Scientist: What surface does the binder cover on this DUF1858 domain-containing protein from Bacillota?

Colleague: A patch of helices and loops, with a mix of hydrophobic, polar and charged side chains.

Scientist: Here is the target: MAKQIKLSQTVYELVTAYPEIVPILVSIGLDGVTNPALLNTAGRFMTLPKGAQMKQIPLSQIVATLTENDFEVIADD

And the starting antibody Fv: VH: QVQLVQSGAEVKKPGASVKVSCKASGYTFTDEEIHWVRQAPGQGLEWMGYIFPKYGDKKYNEKFKGKATMTSDTSASTAYMELSSLRSDDTAVYYCARDKDLSEMYFVYWGQGTTVTVSS VL: DIVMTQSPSTLSASVGDRVTITCKASQSVLKWLAWYQQKPGKAPKLLISDATNLQSGVPSRFSGSGSGTEFTLTISSLQPDDFATYFCQQAATGILTFGQGTKLEIK

In silico complex, binder last:
């Protein structure tokens, strides 16, 4: 059963719901999530699309990596 | 010289819908979120949600889920907000707004506002 | 949602006065608080970001302080242009909320 996430969720929300997402996010270059100070500050408003834009990482790469690791990105509504 | 220019005032009957537009210029439209904020007469500000045109993701304040629908047209550099099943308490000024650069969610740029009046 | 409560709701003051407006959050917002000024018929104008950072073009008589749950906006010497409504806004979560506003009126 795939773990469902939405692109509008904050990094803090994602890590809180699924701690196993941390090494996945690190592997694709979003390694700020390992710093508790950053997670509890910027991570509360940071999202995967914002992170992709700011760090110039293709969002499609992030989604593909998550899909390979038993996550499913579902639509925002 | 970032500018957000909104569509003109609307007068609607209860039960109708309205679509407010927000045309952006002076920056790459797809690179930034567009937020929507409403202000009922004599009241404070309420954040309604955002759309990120490049990625298509959206977030709605729960209060406005089912009421508001945010979309964008990247070819026209325009964001839209549609309000459905209008009631008199939807009467407000609706603003589009943008932060400085995604690093913080503080609104530096504002549209001029669109007054939507719902009366029978 | 984080509830932002401003006090006072209305403030009467004279030109030259030092005024303070407070904003209280229902839970810690750390330093992620903004202050806006709004004049009738106009969109809000951002004055201060991150509790203390004065925006470009905003007069130095405006200052912000606080962190966590209590914040203040101070105008050191009130000018005629400062009569307006002021809002605080937290950005500590993905759900933004504003204070109810403080109307600053001429005495």
């Amino acid at each position: 059963m795939a773990k469902q996430i939405k692109l509008s969720q904050t990094v803090y929300e994602l890590v809180t719901a699924y701690p196993e997402i941390v090494p996945i996010l690190v592997s694709i270059g979003l390694d700020g999530v390992t710093n508790p100070a950053l997670l509890n500050t910027a991570g509360r408003f940071m999202t995967l699309p914002k992170g992709a834009q700011m760090k110039q990482i293709p969002l499609s790469q992030i989604v593909a990596t998550l899909t390979e690791n038993d996550f499913e990105v579902i639509a925002d509504d | 010289q970032v500018q957000l220019v909104q569509s003109g005032a609307e007068v609607k009957k209860p039960g109708a819908s309205v679509k407010v537009s927000c045309k952006a210029s002076g920056y790459t439209f797809t690179d930034e979120e567009i937020h929507w904020v409403r202000q009922a007469p004599g009241q404070g500000l309420e954040w309604m949600g955002y759309i990120f045109p490049k990625y298509g993701d959206k977030k709605y304040n729960e209060k406005f889920k089912g009421k508001a629908t945010m979309t964008s047209d990247t070819s026209a550099s325009t964001a839209y907000m549609e309000l459905s099943s209008l009631r008199s308490d939807d009467t407000a000024v609706y603003y589009c707004a943008r932060d400085k650069d995604l690093s913080e969610m503080y609104f530096v740029y504002w549209g001029q506002g669109t007054t939507v009046t719902v009366s029978s | 949602d984080i509830v932002m409560t401003q006090s006072p709701s209305t403030l009467s003051a004279s030109v030259g006065d030092r005024v303070t407006i407070t904003c209280k959050a229902s839970q810690s917002v750390l330093k992620w608080l903004a202050w806006y000024q709004q004049k009738p018929g106009k969109a809000p104008k951002l004055l201060i970001s991150d509790a203390t950072n004065l925006q470009s073009g905003v007069p130095s008589r405006f200052s912000g302080s606080g962190s966590g749950t209590e914040f203040t906006l101070t105008i050191s010497s009130l000018q005629p242009d400062d009569f307006a409504t002021y809002f605080c806004q937290q950005a500590a979560t993905g759900i933004l909320t504003f204070g109810q506003g403080t109307k600053l009126e001429i005495k």

How are the candidates judged?

Colleague: Every structure and outcome comes from predicting interfaces and comparing them, with nothing measured. Binder residues carry HC or LC, for heavy or light chain, and all others are the target's. Numbering is sequential along each chain.

Scientist: What do HC p.Phe52Tyr and HC p.Ser103Val do?

Colleague: They add a hydroxyl in CDR-H2 and remove one in CDR-H3. The starting design cannot be placed reliably on the target, so its contacts are unknown. Computed binding goes down, and the candidate's placement is uncertain too.

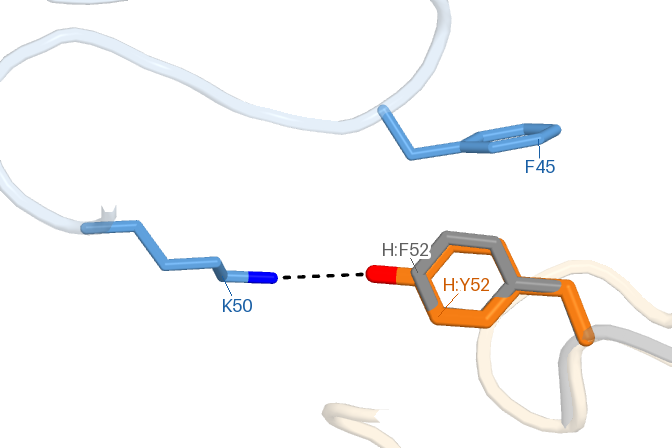
HC p.Phe52Tyr near target Phe45 and Lys50, with the old binder overlaid on the new pose, the old side chain gray, the new one orange and target residues blue. Only one of the repeated predictions is pictured each time, with dashes for its possible hydrogen bonds; a bond that most other predictions lack is treated as absent in the text.

Scientist: And HC p.Asp57Leu with LC p.Thr93Asp?

Colleague: CDR-H2 loses a negative charge and CDR-L3 gains one. Predicted affinity falls relative to the start, with no dependable contacts to explain why.

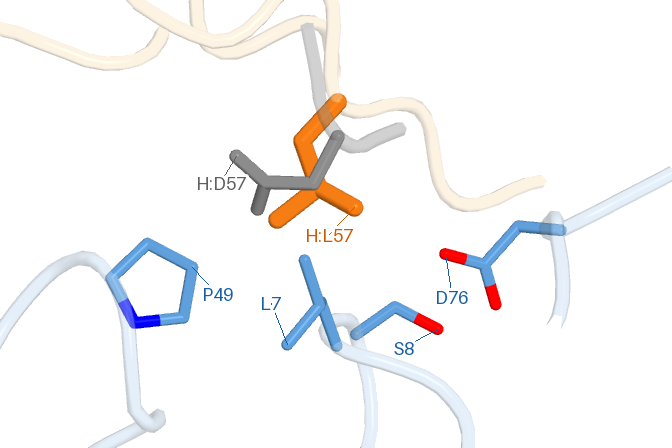
HC p.Asp57Leu with target Leu7, Ser8, Pro49 and Asp76.

Scientist: What about HC p.Lys54Leu alone?

Colleague: A flexible, positive CDR-H2 side chain becomes branched and hydrophobic. Computed binding goes down, and the pose stays unresolved.

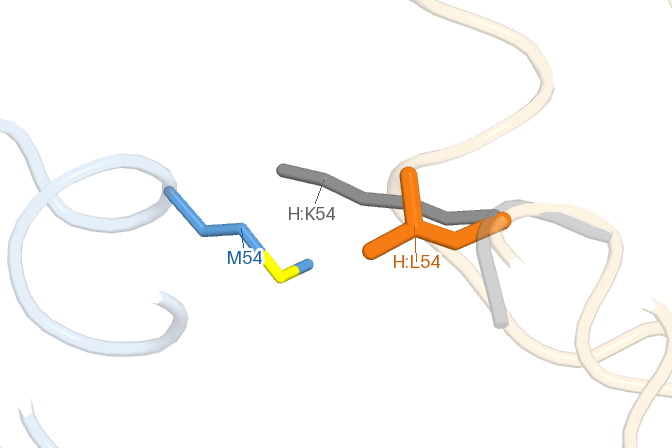
HC p.Lys54Leu near target Met54, with the old binder overlaid on the new pose.

Scientist: How do HC p.Asp31Leu and HC p.Tyr55Phe fare?

Colleague: Both remove polar groups, in CDR-H1 and CDR-H2 respectively. Predicted affinity falls. Without a trustworthy pose, the cause remains open.

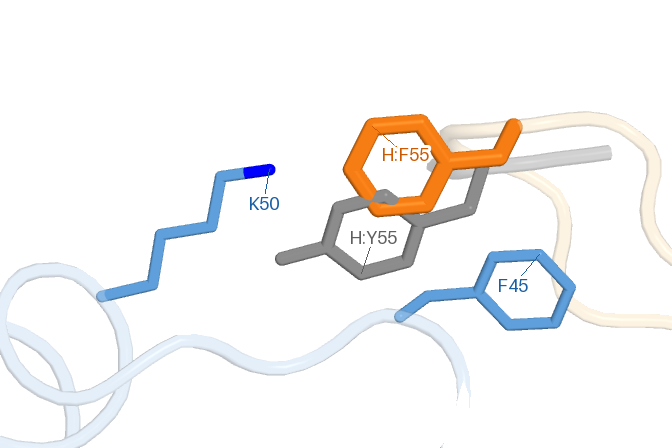
HC p.Tyr55Phe near target Phe45 and Lys50, with the old binder overlaid on the new pose.

Scientist: Suppose the pair is HC p.Phe52Met and HC p.Tyr55Ile?

Colleague: CDR-H2 trades two aromatic rings for nonaromatic, hydrophobic side chains. Computed binding goes down, and where this candidate sits is unclear.

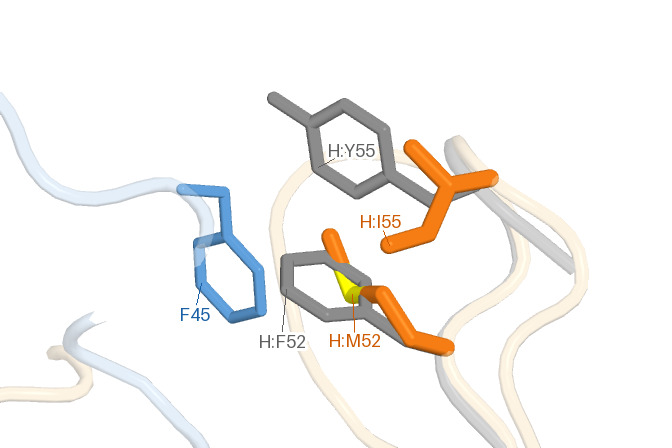
HC p.Tyr55Ile and HC p.Phe52Met near target Phe45, with the old binder overlaid on the new pose.

Scientist: What happens with HC p.Asp57Thr and LC p.Ala92Asp?

Colleague: The CDR-H2 acid becomes neutral, while CDR-L3 acquires a carboxylate. Against the start, predicted affinity falls, again without a structure firm enough to interpret.

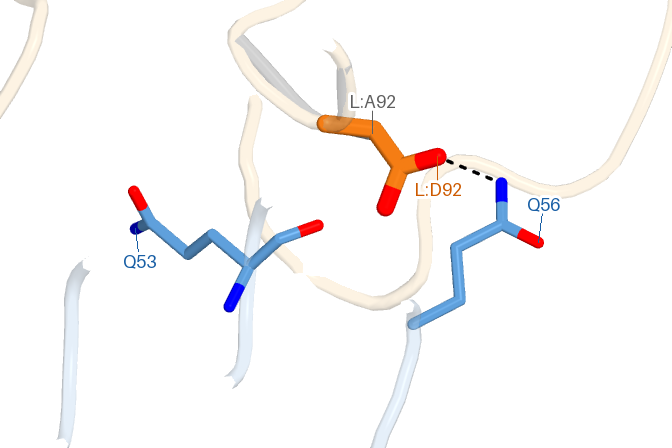
LC p.Ala92Asp near target Gln53 and Gln56, with the old binder overlaid on the new pose.

Scientist: And LC p.Trp32Phe together with LC p.Ala91Val?

Colleague: These shrink an aromatic side chain in CDR-L1 and add bulk in CDR-L3. Computed binding goes down, and no reliable contacts emerge.

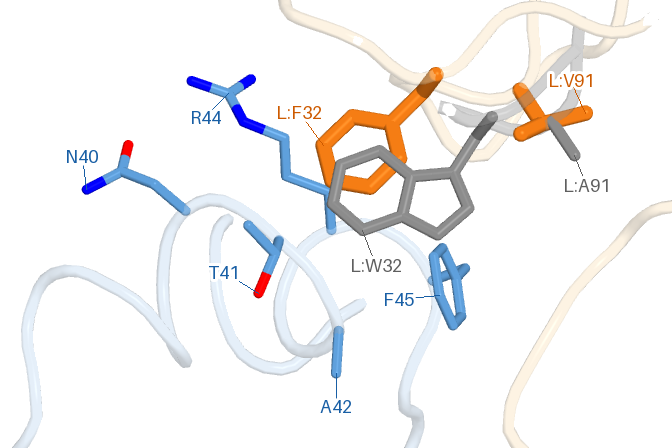
LC p.Trp32Phe and LC p.Ala91Val with target Asn40, Thr41, Ala42, Arg44 and Phe45.

Scientist: What comes of HC p.Phe52Pro and HC p.Tyr55Lys?

Colleague: Two CDR-H2 aromatics give way to a backbone constraint and a positive charge. Predicted affinity falls, with the placement uncertain. The start remains the best design so far.

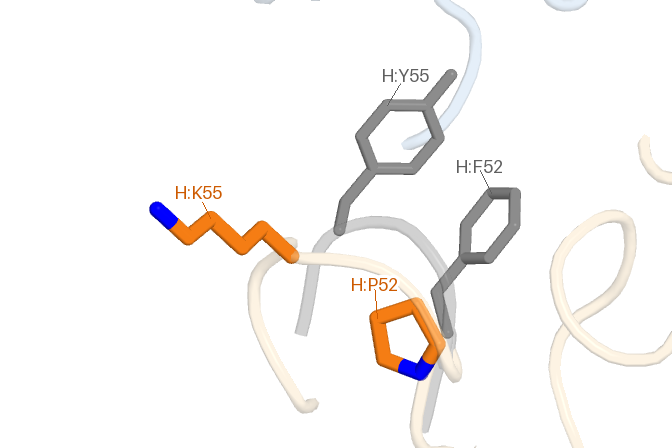
HC p.Tyr55Lys and HC p.Phe52Pro, with the old binder overlaid on the new pose.

Scientist: How about HC p.Asp57Val with HC p.Met105Pro?

Colleague: They replace an acid in CDR-H2 and a flexible side chain in CDR-H3, both with unknown contacts. Computed binding goes up, making this the best design so far. It has a credible pose, in which HC Val57 rests against target Leu7, Ser8 and Pro49, and HC Pro105 against Phe45.

Valine plausibly suits that largely nonpolar patch, and proline may steady its loop, but neither is tested alone. Leucine and threonine at HC position 57 each came with a new LC aspartate, so those candidates cannot show that valine is special.

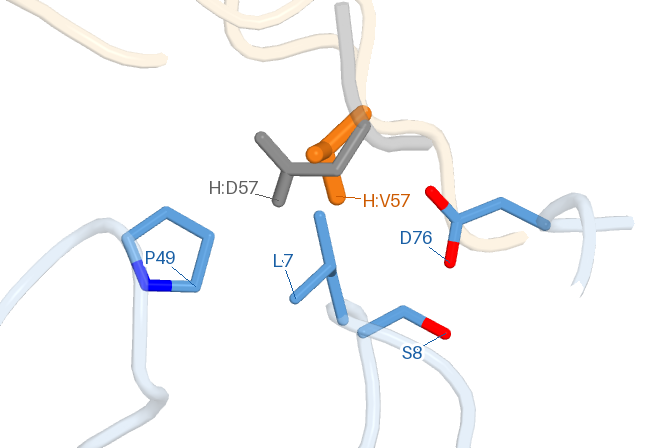
HC p.Asp57Val with target Leu7, Ser8, Pro49 and Asp76.

Scientist: On that background, what do HC p.Tyr55Leu and HC p.Lys58Thr do?

Colleague: In CDR-H2, HC Tyr55 lies against target Pro49 and Leu59 and hydrogen-bonds to Gln53, while HC Lys58 only grazes Ser8, Asp76 and Asp77. Predicted affinity falls sharply, and the binder no longer has a well-defined position. Losing tyrosine's ring and hydroxyl is a likely cause, though losing a positive charge near two aspartates could also matter.

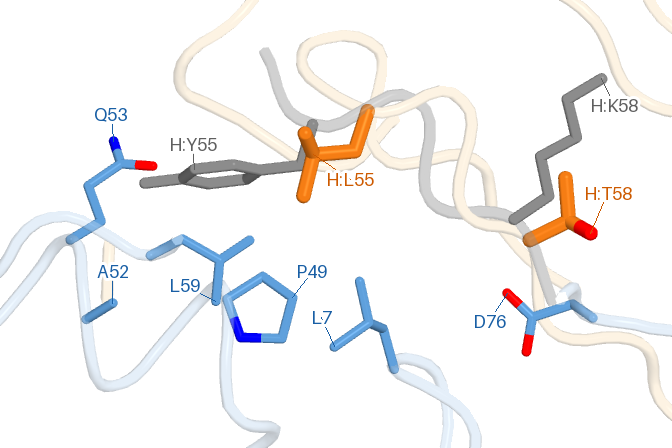
HC p.Tyr55Leu and HC p.Lys58Thr with target Leu7, Pro49, Ala52, Gln53, Leu59 and Asp76.

Scientist: And HC p.Lys54Phe with HC p.Tyr55Glu?

Colleague: Both original residues hydrogen-bond to target Gln53, and the tyrosine also covers Pro49 and Leu59. Here computed binding goes down. HC Phe54 meets Pro49, Ala52 and Gln53, and HC Glu55 keeps only Leu59.

Elsewhere, HC Glu33 gains a salt bridge to Lys50 and LC Trp32 reaches Arg44. However, HC Val57 leaves Ser8, HC Leu102 leaves Gln53, and HC Ser103 loses its backbone hydrogen bond with Lys50. The gains apparently cannot repay the lost packing and hydrogen bonds.

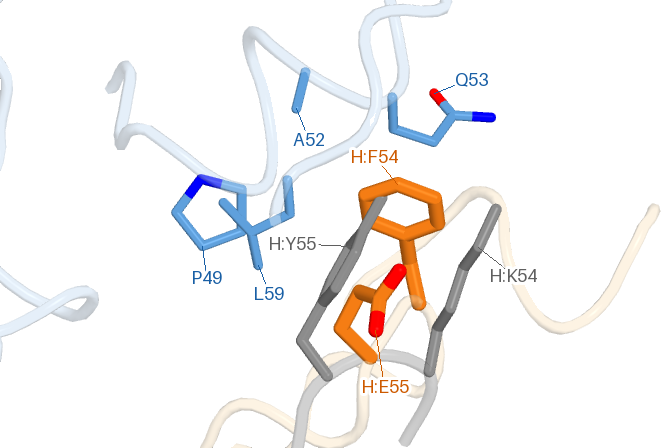
HC p.Tyr55Glu and HC p.Lys54Phe with target Pro49, Ala52, Gln53 and Leu59.

Scientist: Where do HC p.Lys58Asn and HC p.Ser103Trp lead?

Colleague: HC Lys58 brushes target Ser8, Asp76 and Asp77, and HC Ser103 makes that backbone hydrogen bond with Lys50. Computed binding goes down steeply, and the pose becomes unreliable. Tryptophan may crowd CDR-H3, but both large drops also involve replacing HC Lys58, so the blame cannot be assigned.

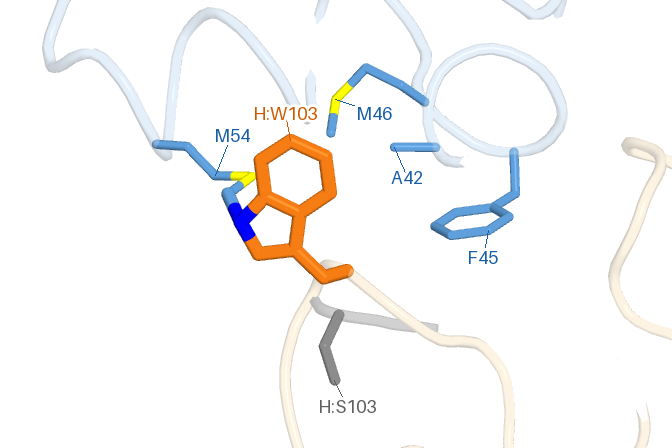
HC p.Ser103Trp with target Ala42, Phe45, Met46 and Met54.

Scientist: What about HC p.Asp99Glu and LC p.Ala91Met?

Colleague: HC Asp99 in CDR-H3 has no consistent target contact, and LC Ala91 in CDR-L3 just skims Phe45. Predicted affinity rises greatly, and both replacements join the best design so far. HC Glu99 forms a salt bridge with target Lys50, while LC Met91 still only skims Phe45.

HC Tyr60 also gains a backbone hydrogen bond with Asp77, and HC Leu102 reaches Met54, although HC Ser103 loses its bond with Lys50 and HC Glu104 its packing against Phe45. Glutamate's extra methylene probably brings the charge within reach of the lysine, but the methionine may contribute too.

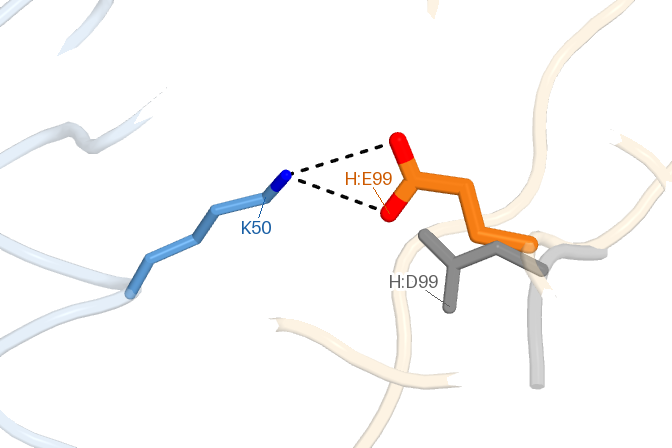
HC p.Asp99Glu with target Lys50.

Scientist: What does LC p.Gly94Ala change?

Colleague: This CDR-L3 glycine lightly touches target Thr10, Glu13 and Arg44. With alanine, computed binding goes down, so glycine stays. Alanine retains only the faint contacts with Thr10 and Glu13. HC Val57 loses Pro49, and HC Lys65 no longer sits near the like-charged target Lys6. These mixed changes explain little; the loop may need glycine's backbone freedom.

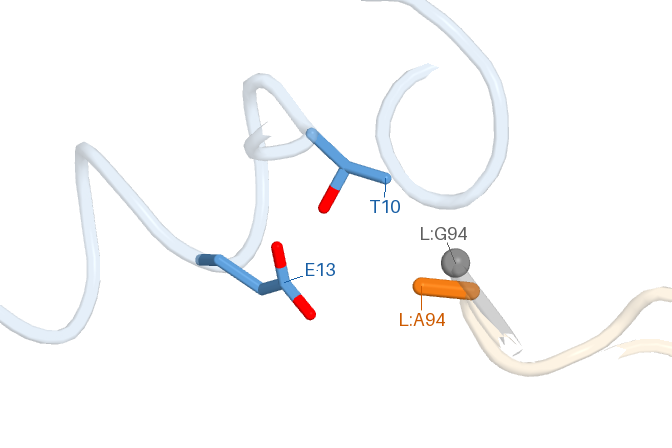
LC p.Gly94Ala with target Thr10 and Glu13.

Scientist: And LC p.Trp32Leu?

Colleague: The CDR-L1 tryptophan sits against target Thr41. Predicted affinity rises, and the replacement is kept. LC Leu32 contacts both Thr41 and Arg44, and nearby LC Leu30 now reaches Arg44 as well. A smaller, branched side chain may let the loop settle against this helix. The earlier phenylalanine was also smaller, but it came with another replacement on a different background.

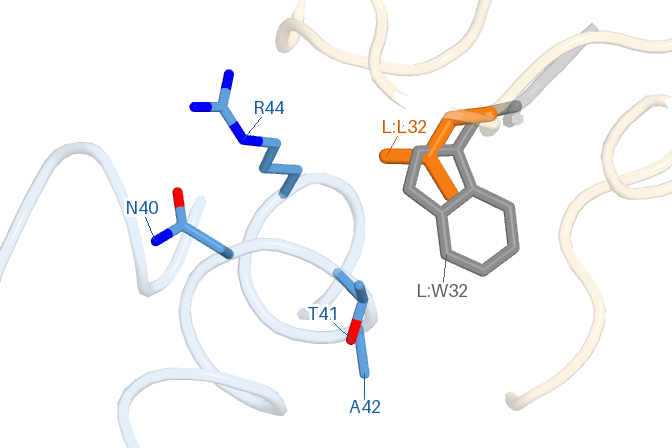
LC p.Trp32Leu with target Asn40, Thr41, Ala42 and Arg44.

Scientist: Which design ranks highest overall?

Colleague: The one combining HC p.Asp57Val, HC p.Asp99Glu, HC p.Met105Pro, LC p.Trp32Leu and LC p.Ala91Met. Its predicted affinity is far above the start's, and its interface is modelled with confidence.

Its sequence is: VH: QVQLVQSGAEVKKPGASVKVSCKASGYTFTDEEIHWVRQAPGQGLEWMGYIFPKYGVKKYNEKFKGKATMTSDTSASTAYMELSSLRSDDTAVYYCAREKDLSEPYFVYWGQGTTVTVSS VL: DIVMTQSPSTLSASVGDRVTITCKASQSVLKLLAWYQQKPGKAPKLLISDATNLQSGVPSRFSGSGSGTEFTLTISSLQPDDFATYFCQQMATGILTFGQGTKLEIK

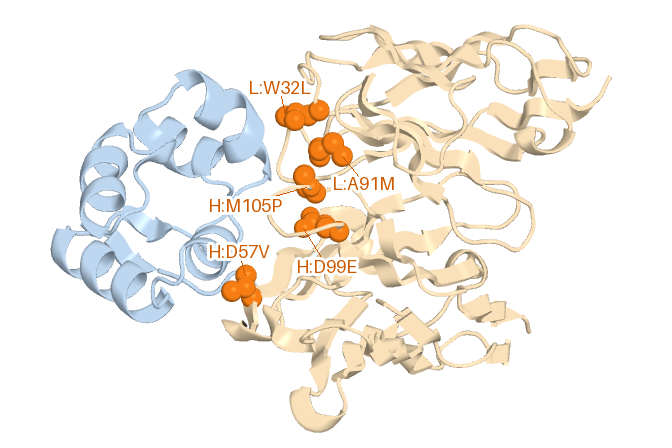
The whole final complex, with the target pale blue, the binder pale orange and side chains that differ from the start as orange spheres.

Scientist: So what does this target want from a binder?

Colleague: The predictions favor hydrophobic packing around well-placed polar partners. Target Lys50 takes an acid long enough to reach it, HC Glu99, with HC Phe52 and HC Leu102 packed alongside. Gln53 takes hydrogen bonds from HC Asp31, HC Lys54 and HC Tyr55, which also covers Pro49 and Leu59.

Around that center, they favor compact nonpolar side chains: HC Val57 at Leu7 and Ser8, HC Pro105 at Phe45, and LC Leu30 and LC Leu32 at Arg44. LC Ala92 adds a backbone hydrogen bond to Arg44, and framework HC Lys65 a salt bridge to Asp77.

They disfavor alanine at LC position 94, tryptophan at LC position 32 and a hydrophobic replacement for HC Lys54. On the less certain evidence of paired replacements, they also argue against removing the CDR-H2 aromatics or HC Lys58, enlarging HC Ser103, or adding aspartate to CDR-L3.